# Tuning a minibinder for a DksA C4-type domain-containing protein

Target, a Bacillaceae DksA C4-type domain-containing protein: MKIVYGLMTDTGSGNEFLYDLGVWETEESANEYLANKLPHSTGIWVEKIEINDASPEQLIPITEKMIECSQCGIEYSPEDIHVIEGLEVCLDCEPAFKQNLTG

Starting binder: PSLREIFREIIILHNEGRFETLYIYIGMAAEKMDQEPGISHREGNRIVINFLMNELGISERFAKKIVRKAARVYYKALAQ

Folding the sequences together gives this model.
Amino acid sequence: MKIVYGLMTDTGSGNEFLYDLGVWETEESANEYLANKLPHSTGIWVEKIEINDASPEQLIPITEKMIECSQCGIEYSPEDIHVIEGLEVCLDCEPAFKQNLTG
Amino acid sequence: PSLREIFREIIILHNEGRFETLYIYIGMAAEKMDQEPGISHREGNRIVINFLMNELGISERFAKKIVRKAARVYYKALAQ
């Protein structure tokens, strides 16, 4: 079992892992990053993340990578996802998404 | 910029369809709420969610997703 450290924030509807910032092998290095790069941010904390072993199925090539719809959270193949206004949106959510954009 | 100015810009950016910049301003609004006494970070984000719903007519579910996206976009930009 391997442990890494990541940065979390509370978005008002749940915790969000700030995965775009990276992960660290030690709590100290994650705290140093936070202090150096985000010195004025108070709503971010370091959290321990356990890394699981890869499953055998993940060693088999996948012919199609799935994309998570930003609206419903369901994964779809790329042809069922459109990028609209900077968000990946599935065909089922697209009408409501477009209606919310135009008001 | 003041919190009032940030919310004004959010309206303008939304109406102009400038969504990458919009996410930055949403993140700024949420973080600036942390500077107010008696407002937790969670509460500040809830205020931003409610603003999107009430002032821009965005559904609660969608406003929550926008704020989540904005947090990731904002902190990545801020850390660079």
């Amino acid at each position: 079992m391997k442990i890494v450290y990541g940065l979390m924030t509370d978005t008002g509807s749940g915790n969000e892992f700030l995965y775009d910032l990276g992960v660290w092998e030690t709590e100290e290095s994650a705290n140093e990053y936070l202090a150096n790069k985000l010195p004025h941010s108070t709503g971010i904390w370091v959290e321990k993340i356990e890394i699981n072993d890869a499953s055998p199925e993940q060693l088999i090539p996948i012919t199609e990578k799935m994309i998570e719809c930003s609206q419903c959270g369901i994964e779809y193949s790329p042809e069922d996802i459109h990028v609209i206004e900077g968000l990946e949106v599935c065909l089922d959510c697209e009408p409501a998404f477009k209606q919310n954009l135009t008001g | 910029p003041s919190l009032r100015e940030i919310f004004r810009e959010i309206i303008i950016l939304h109406n102009e369809g400038r969504f990458e910049t919009l996410y930055i301003y949403i993140g700024m609004a949420a973080e600036k709420m942390d500077q107010e006494p008696g407002i937790s970070h969670r509460e500040g984000n809830r205020i931003v969610i409610n603003f999107l719903m009430n002032e821009l007519g965005i559904s609660e579910r969608f406003a929550k997703k926008i704020v989540r996206k904005a947090a990731r976009v904002y902190y990545k930009a801020l850390a660079q």

All structures and binding outcomes here are computed rather than measured, and may be mistaken.

## Round 1

Binder Ile49 rests against target Gly12, and binder Lys65 against target Ser70. Does I49A+K65Y bring stronger predicted binding than the reference, the starting design?

Prediction: No, binding weakens, and the reference stays. No reliable complex emerges, so lost packing from the smaller alanine is only a possible cause.

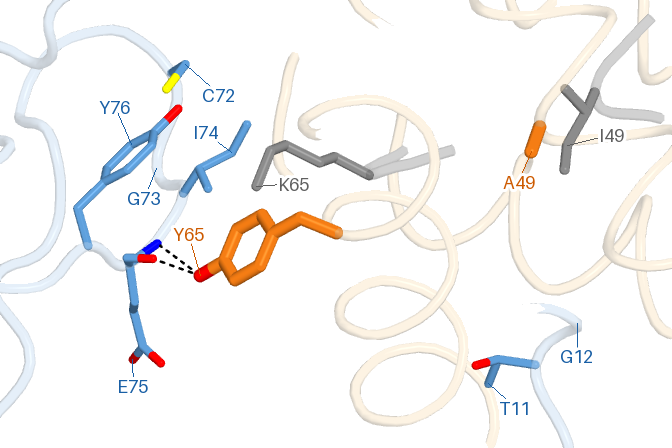
I49A+K65Y near target Gly12, Ile74 and Tyr76, with old side chains gray, new ones orange and target residues blue. Only one of the repeated predictions is pictured each time, with dashes for its possible hydrogen bonds; some don't hold up in repeat predictions, and the text doesn't count them.

## Round 2

Binder Arg42 and Arg68 form salt bridges with target Asp10 and Glu16, respectively. Binder Leu78 touches target Leu38, while binder Arg61 has no steady partner. Is binding preserved, improved or reduced following R42K+R61H+R68M+L78Y?

Prediction: Greatly reduced, so the reference stands. The new contacts are uncertain, but uncharged methionine cannot keep a salt bridge, which may contribute.

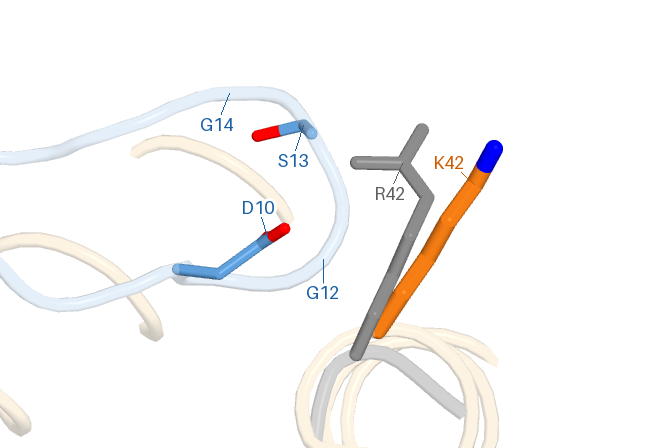
R42K, overlaid on the reference complex, near target Asp10 and Gly12.

## Round 3

Binder His41 and Asn45 hydrogen-bond to the backbone of target Asp10, whose side chain pairs with binder Arg42. Binder Ala71 grazes target Thr9, Thr11 and Leu18. How would binding shift with H41N+R42K+N45G+A71I?

Prediction: It would likely weaken, and the set is dropped. The binder's placement is unclear. Glycine removes a hydrogen-bonding side chain and may also loosen helix 3.

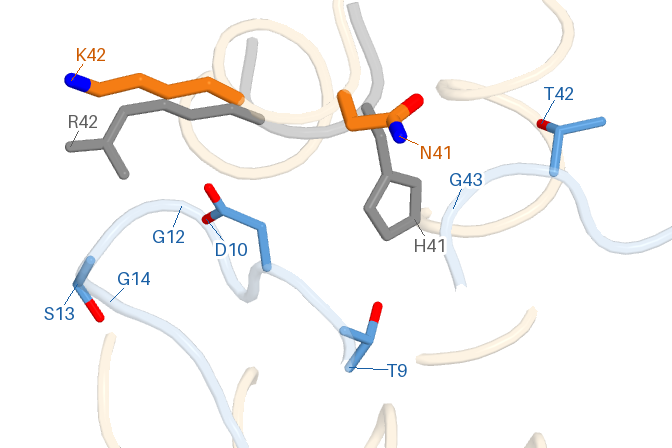
H41N+R42K, overlaid on the reference complex, near target Thr9, Asp10 and Gly43.

## Round 4

Binder Phe19 contacts target Glu85 and Leu101, and binder Phe62 meets target Gln71 and Leu87. Binder Val67 touches target Thr11, while binder Lys69 brushes target Gly86. Is F19Y+F62W+V67T+K69E expected to be affinity-enhancing, affinity-reducing or neutral?

Prediction: Strongly affinity-reducing, and not kept. No dependable structure explains why, though larger rings may fit poorly and glutamate may repel the acidic target.

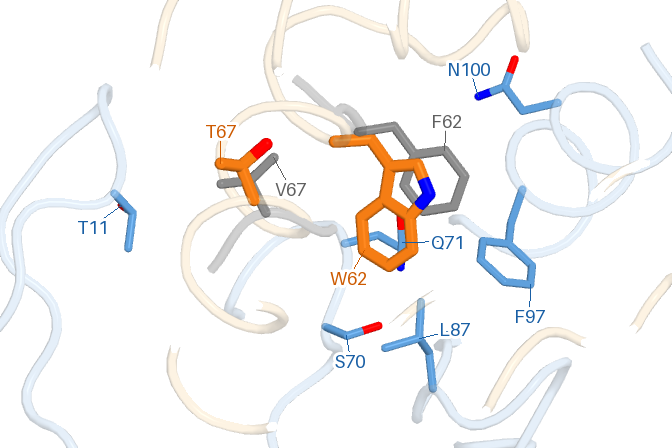
F62W+V67T, overlaid on the reference complex, near target Thr11, Gln71 and Leu87.

## Round 5

In helix 2, binder Glu31 hydrogen-bonds to target Ser41, and binder Gln35 makes no lasting contact. What verdict describes the binding consequence of E31D+Q35L?

Prediction: Improvement. This variant becomes the reference. Binder Asp31 keeps the hydrogen bond, and binder Leu35 skims target His40. Binder Asp34 gains a bond to the target Gly43 backbone, and binder Phe62 reaches target Asp92. The shorter acid may let the helix settle closer, though either substitution could be responsible.

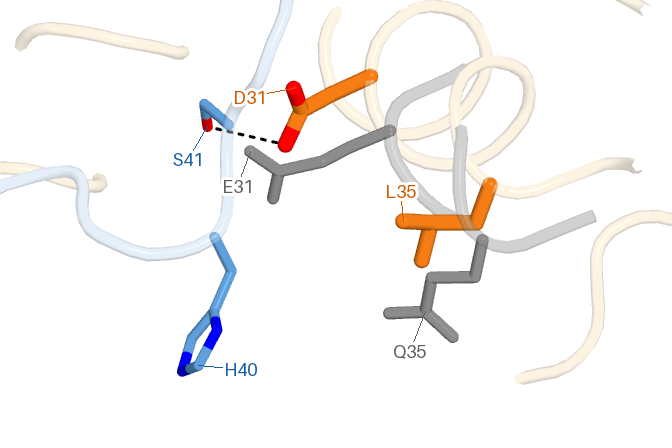
E31D+Q35L beside target His40 and Ser41.

## Round 6

Binder Asn15, in helix 1, lacks a steady target partner, while binder Lys64, in helix 4, touches target Ser13. Is N15R+K64E an improvement over the reference?

Prediction: Yes, an improvement, and both substitutions carry forward. Binder Glu64 still touches that serine, and binder Arg15 finds no partner. Binder Arg46 gains a backbone hydrogen bond at target Gly12, while binder Ile66 leaves target Ile74. A better-seated target loop might help, but the substituted residues' own contacts do not explain the gain.

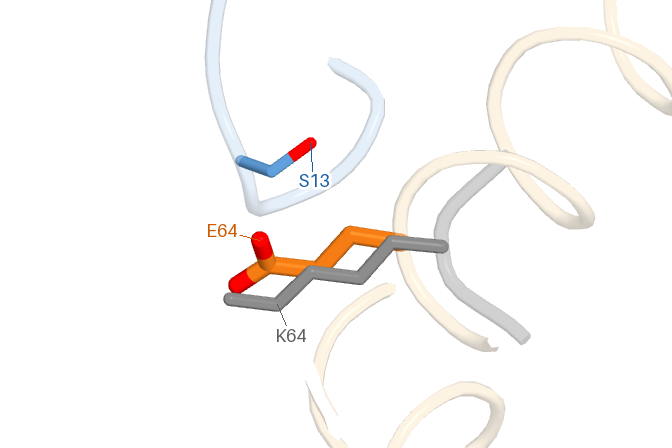
K64E beside target Ser13.

## Round 7

Binder Asp34 hydrogen-bonds to target Thr42 and Gly43, and binder Lys76 to the backbone of target Asp20. Does D34L+K76Y bring stronger predicted binding than the reference?

Prediction: No, binding weakens sharply, and neither is kept. The complex is poorly defined. Leucine cannot make aspartate's hydrogen bonds, and tyrosine removes a positive charge beside an acid, so both may hurt.

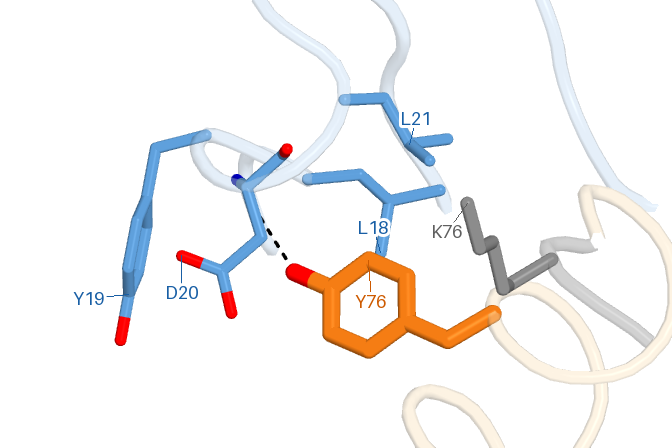
K76Y near target Tyr19 and Asp20.

## Round 8

Binder Asp34 bonds to target Thr42 and Gly43, and binder Asn45 to target Asp10. Binder Glu64 touches target Ser13, and binder Ala71 just reaches target Thr11. Is binding preserved, improved or reduced following D34T+N45R+E64Y+A71L?

Prediction: Much reduced, leaving the reference unchanged. Binder Thr34 keeps only the bond to target Thr42. Binder Arg45 bonds to target Thr9 and Asp10, and binder Tyr64 and Leu71 lie against the adjoining loop. However, binder His41 and Arg46 lose their bonds to target Thr9 and Gly12, suggesting that the added bulk displaces neighbors.

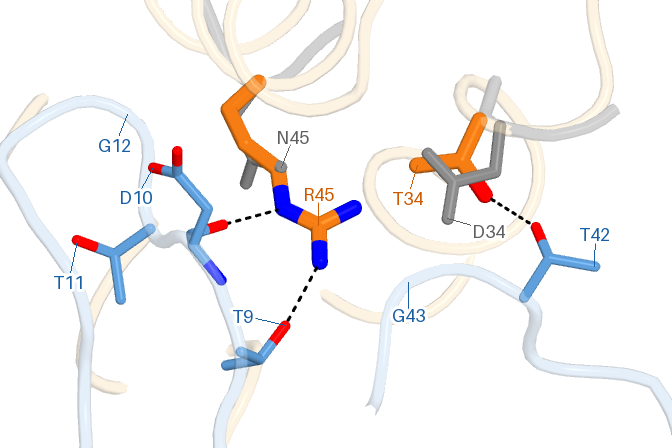
N45R+D34T near target Thr9, Asp10 and Thr42, with the old binder superimposed on the new complex.

## Round 9

Binder His41, Arg46 and Glu64 line the target stretch from Thr9 to Ser13. Binder Arg72 forms salt bridges with target Glu16 and Asp20 and bonds to target Tyr19. How would binding shift with H41T+R46H+E64T+R72W?

Prediction: It would likely weaken greatly, so the reference holds. No trustworthy arrangement emerges. Tryptophan cannot form salt bridges with those acids, one plausible cost among several.

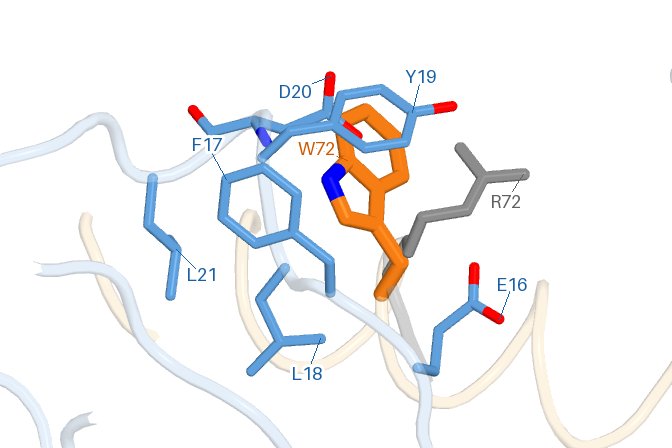
R72W, overlaid on the reference complex, near target Glu16, Tyr19 and Asp20.

## Round 10

Binder Arg42 pairs with target Asp10, and binder Lys65 lies along target Ile74 and Tyr76. Is R42E+K65V expected to enhance affinity, reduce it or be neutral?

Prediction: It reduces affinity steeply and is discarded. Binder Glu42 puts a negative charge beside target Asp10, binder Val65 only grazes target Ser70 and Leu87, and binder Arg68 loses packing against target Glu16. Repulsion and lost packing probably both contribute.

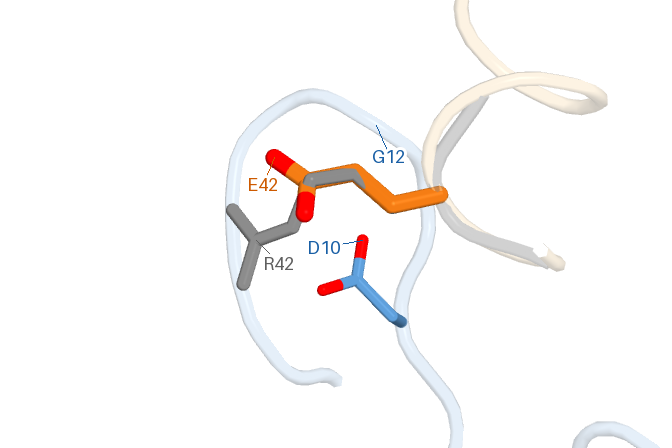
R42E near target Asp10 and Gly12, with the old binder superimposed on the new complex.

## Round 11

Binder Lys69 hydrogen-bonds to the target Gly73 backbone, and binder Leu78 meets target Leu38. What does K69Q+L78I do to binding?

Prediction: Decline. The drop is large, and the reference stays. The new contacts are unresolved, but glutamine's shorter reach and missing charge could matter, as could isoleucine's different branching.

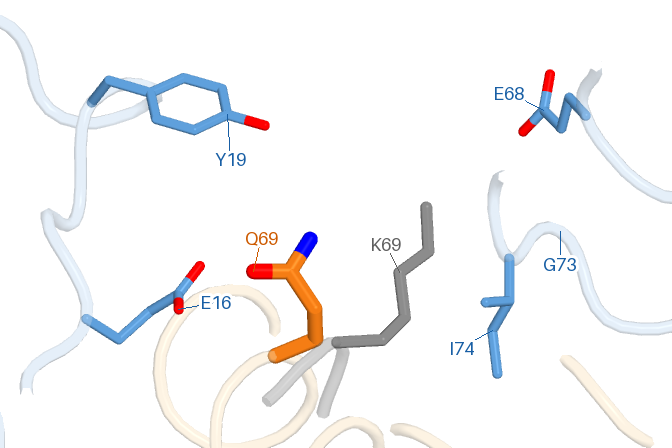
K69Q, overlaid on the reference complex, near target Glu68, Gly73 and Ile74.

## Round 12

Binder Phe19 and Phe62 both touch target Cys72. Binder Arg68 contacts target Thr11, Ser13 and Glu16, and binder Leu78 meets target Leu38. Is F19Q+F62K+R68Y+L78D an improvement over the reference?

Prediction: No, it is a large step backward and is dropped. The binder cannot be placed reliably. Turning hydrophobic side chains polar or charged probably sacrifices packing, and losing the arginine may add to the cost.

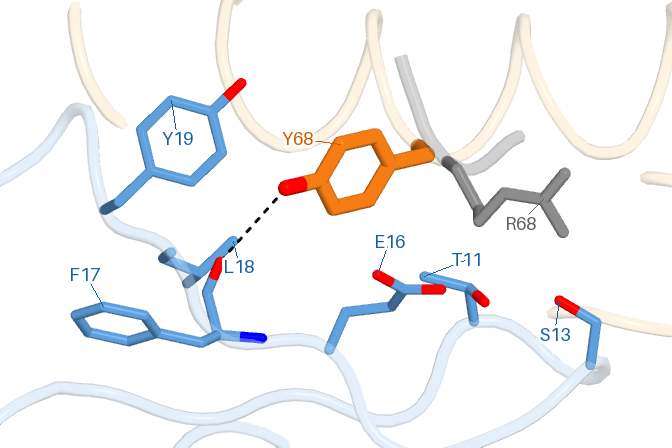
R68Y near target Thr11, Ser13 and Glu16.

## Round 13

Binder Phe19, Glu64, Lys65 and Lys69 contact target Cys72, Ser13, Ile74 and Gly73, respectively. Does F19L+E64D+K65E+K69M strengthen predicted binding?

Prediction: No, binding weakens greatly, and the reference remains. Binder Asp64 hydrogen-bonds to target Ser13, but the other new residues make no stable contact. The binder shifts, and its Asp31 and Asp34 lose their bonds to target Ser41 and Thr42. New contacts along target Thr11 to Gly14 apparently cannot compensate, perhaps because removing both lysines worsens the charge match.

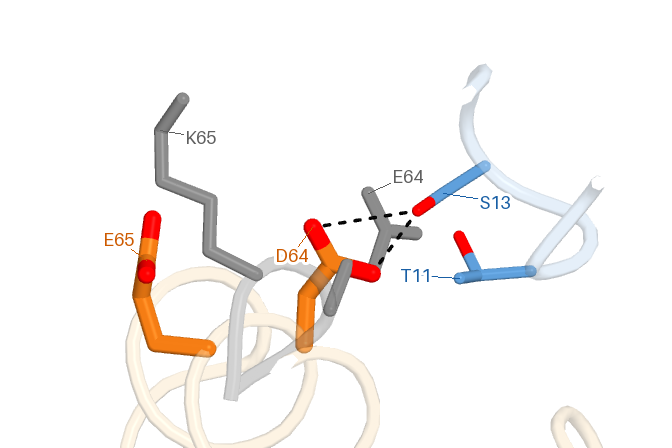
K65E+E64D with target Thr11 and Ser13, the old binder superimposed on the new complex.

## Round 14

Binder Lys69 bonds to target Gly73, and binder Ala79 sits against target Leu38. Is binding preserved, improved or reduced following K69Q+A79V?

Prediction: Sharply reduced, so neither is kept. No convincing complex results. K69Q also appears in round 11, which casts suspicion on it, though it is never tested alone and valine might crowd target Leu38.

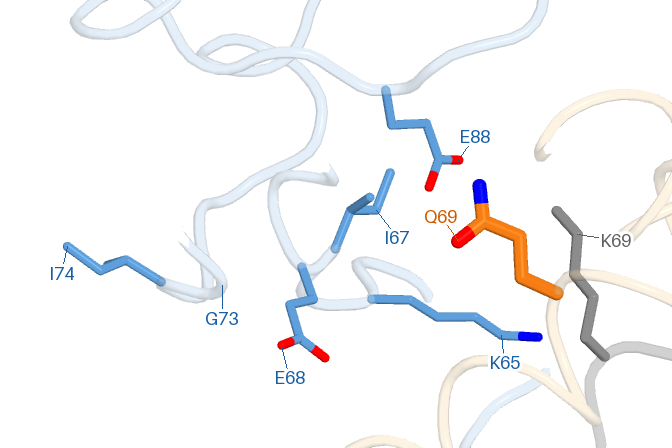
K69Q near target Glu68, Gly73 and Ile74.

## Round 15

Binder Val48, Met53 and Leu56, in helix 3, make no steady target contact. Binder Ala71, in helix 4, lightly brushes target Thr9, Thr11 and Leu18. How would binding shift with V48T+M53Q+L56A+A71M?

Prediction: It would probably strengthen, making this the reference. Only Met71 among the new binder residues engages the target, nestling against its Thr9 and Thr11. Binder Phe19 and Tyr75 gain contacts with target Gln71 and Ser41, while binder Asp34 loses its bond to target Thr42. Flexible methionine may fill space that alanine leaves open. Branched isoleucine and leucine appear here in poorer variants, but all three come with other substitutions, so credit remains uncertain.

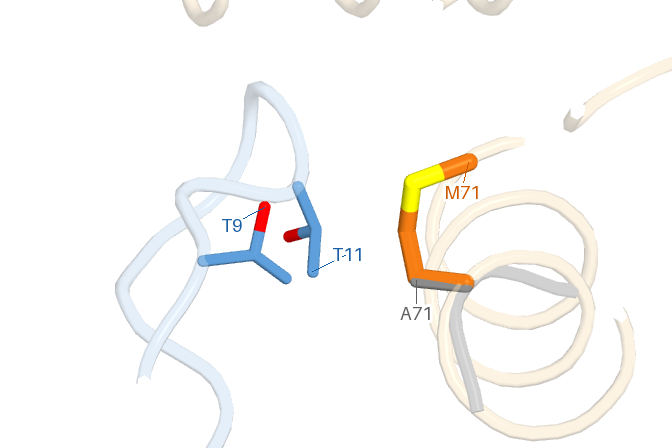
A71M beside target Thr9 and Thr11.

## Round 16

Binder Glu16, in helix 1, and binder Pro37, in a loop, have no consistent target partners. Is E16Q+P37L expected to be affinity-enhancing, affinity-reducing or neutral?

Prediction: About neutral, so the reference stays. Neither new residue engages the target. Binder Asp34 and Arg68 gain bonds to target Thr42 and Thr11, while binder His41 loses those to target Thr9 and Asp10, possibly an even trade.

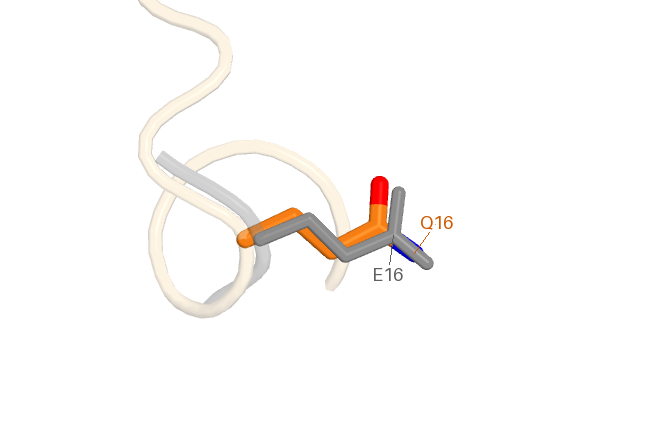
E16Q, with no target residue close enough to draw.

## The final design

The best design comes from round 15. It carries N15R+E31D+Q35L+V48T+M53Q+L56A+K64E+A71M and is predicted to bind far better than the start.

Final binder: PSLREIFREIIILHREGRFETLYIYIGMAADKMDLEPGISHREGNRITINFLQNEAGISERFAEKIVRKAMRVYYKALAQ

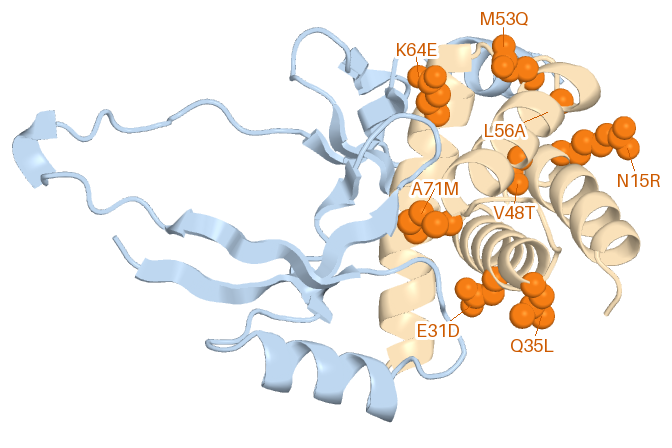
The final complex, with the target pale blue, the binder pale orange and side chains that differ from the start as orange spheres.

## What this target wants

The predictions favor a close fit around target Thr9 to Ser13, with hydrogen-bonding His41, Asn45 and Arg46 on the binder and packing from its Ile49, Glu64 and flexible Met71. They also favor positive binder residues facing target acids: Arg42 at target Asp10, Arg68 and Arg72 at target Glu16, and Arg72 and Lys76 at target Asp20.

Around target Gln71 to Tyr76, the preferred binder keeps aromatic Phe19 and Tyr23 and long, positive Lys65 and Lys69, with its Phe62 against nearby target Asp92. Binder Tyr75, Leu78 and Ala79 cover hydrophobic target Leu18, Ile44 and Leu38, and the short binder Asp31 bonds to target Ser41.

The predictions argue against an acid at binder position 42, removing interface positive charges, making hydrophobic contacts polar, and crowding binder position 45. Because every round combines substitutions, each single-position preference remains an inference.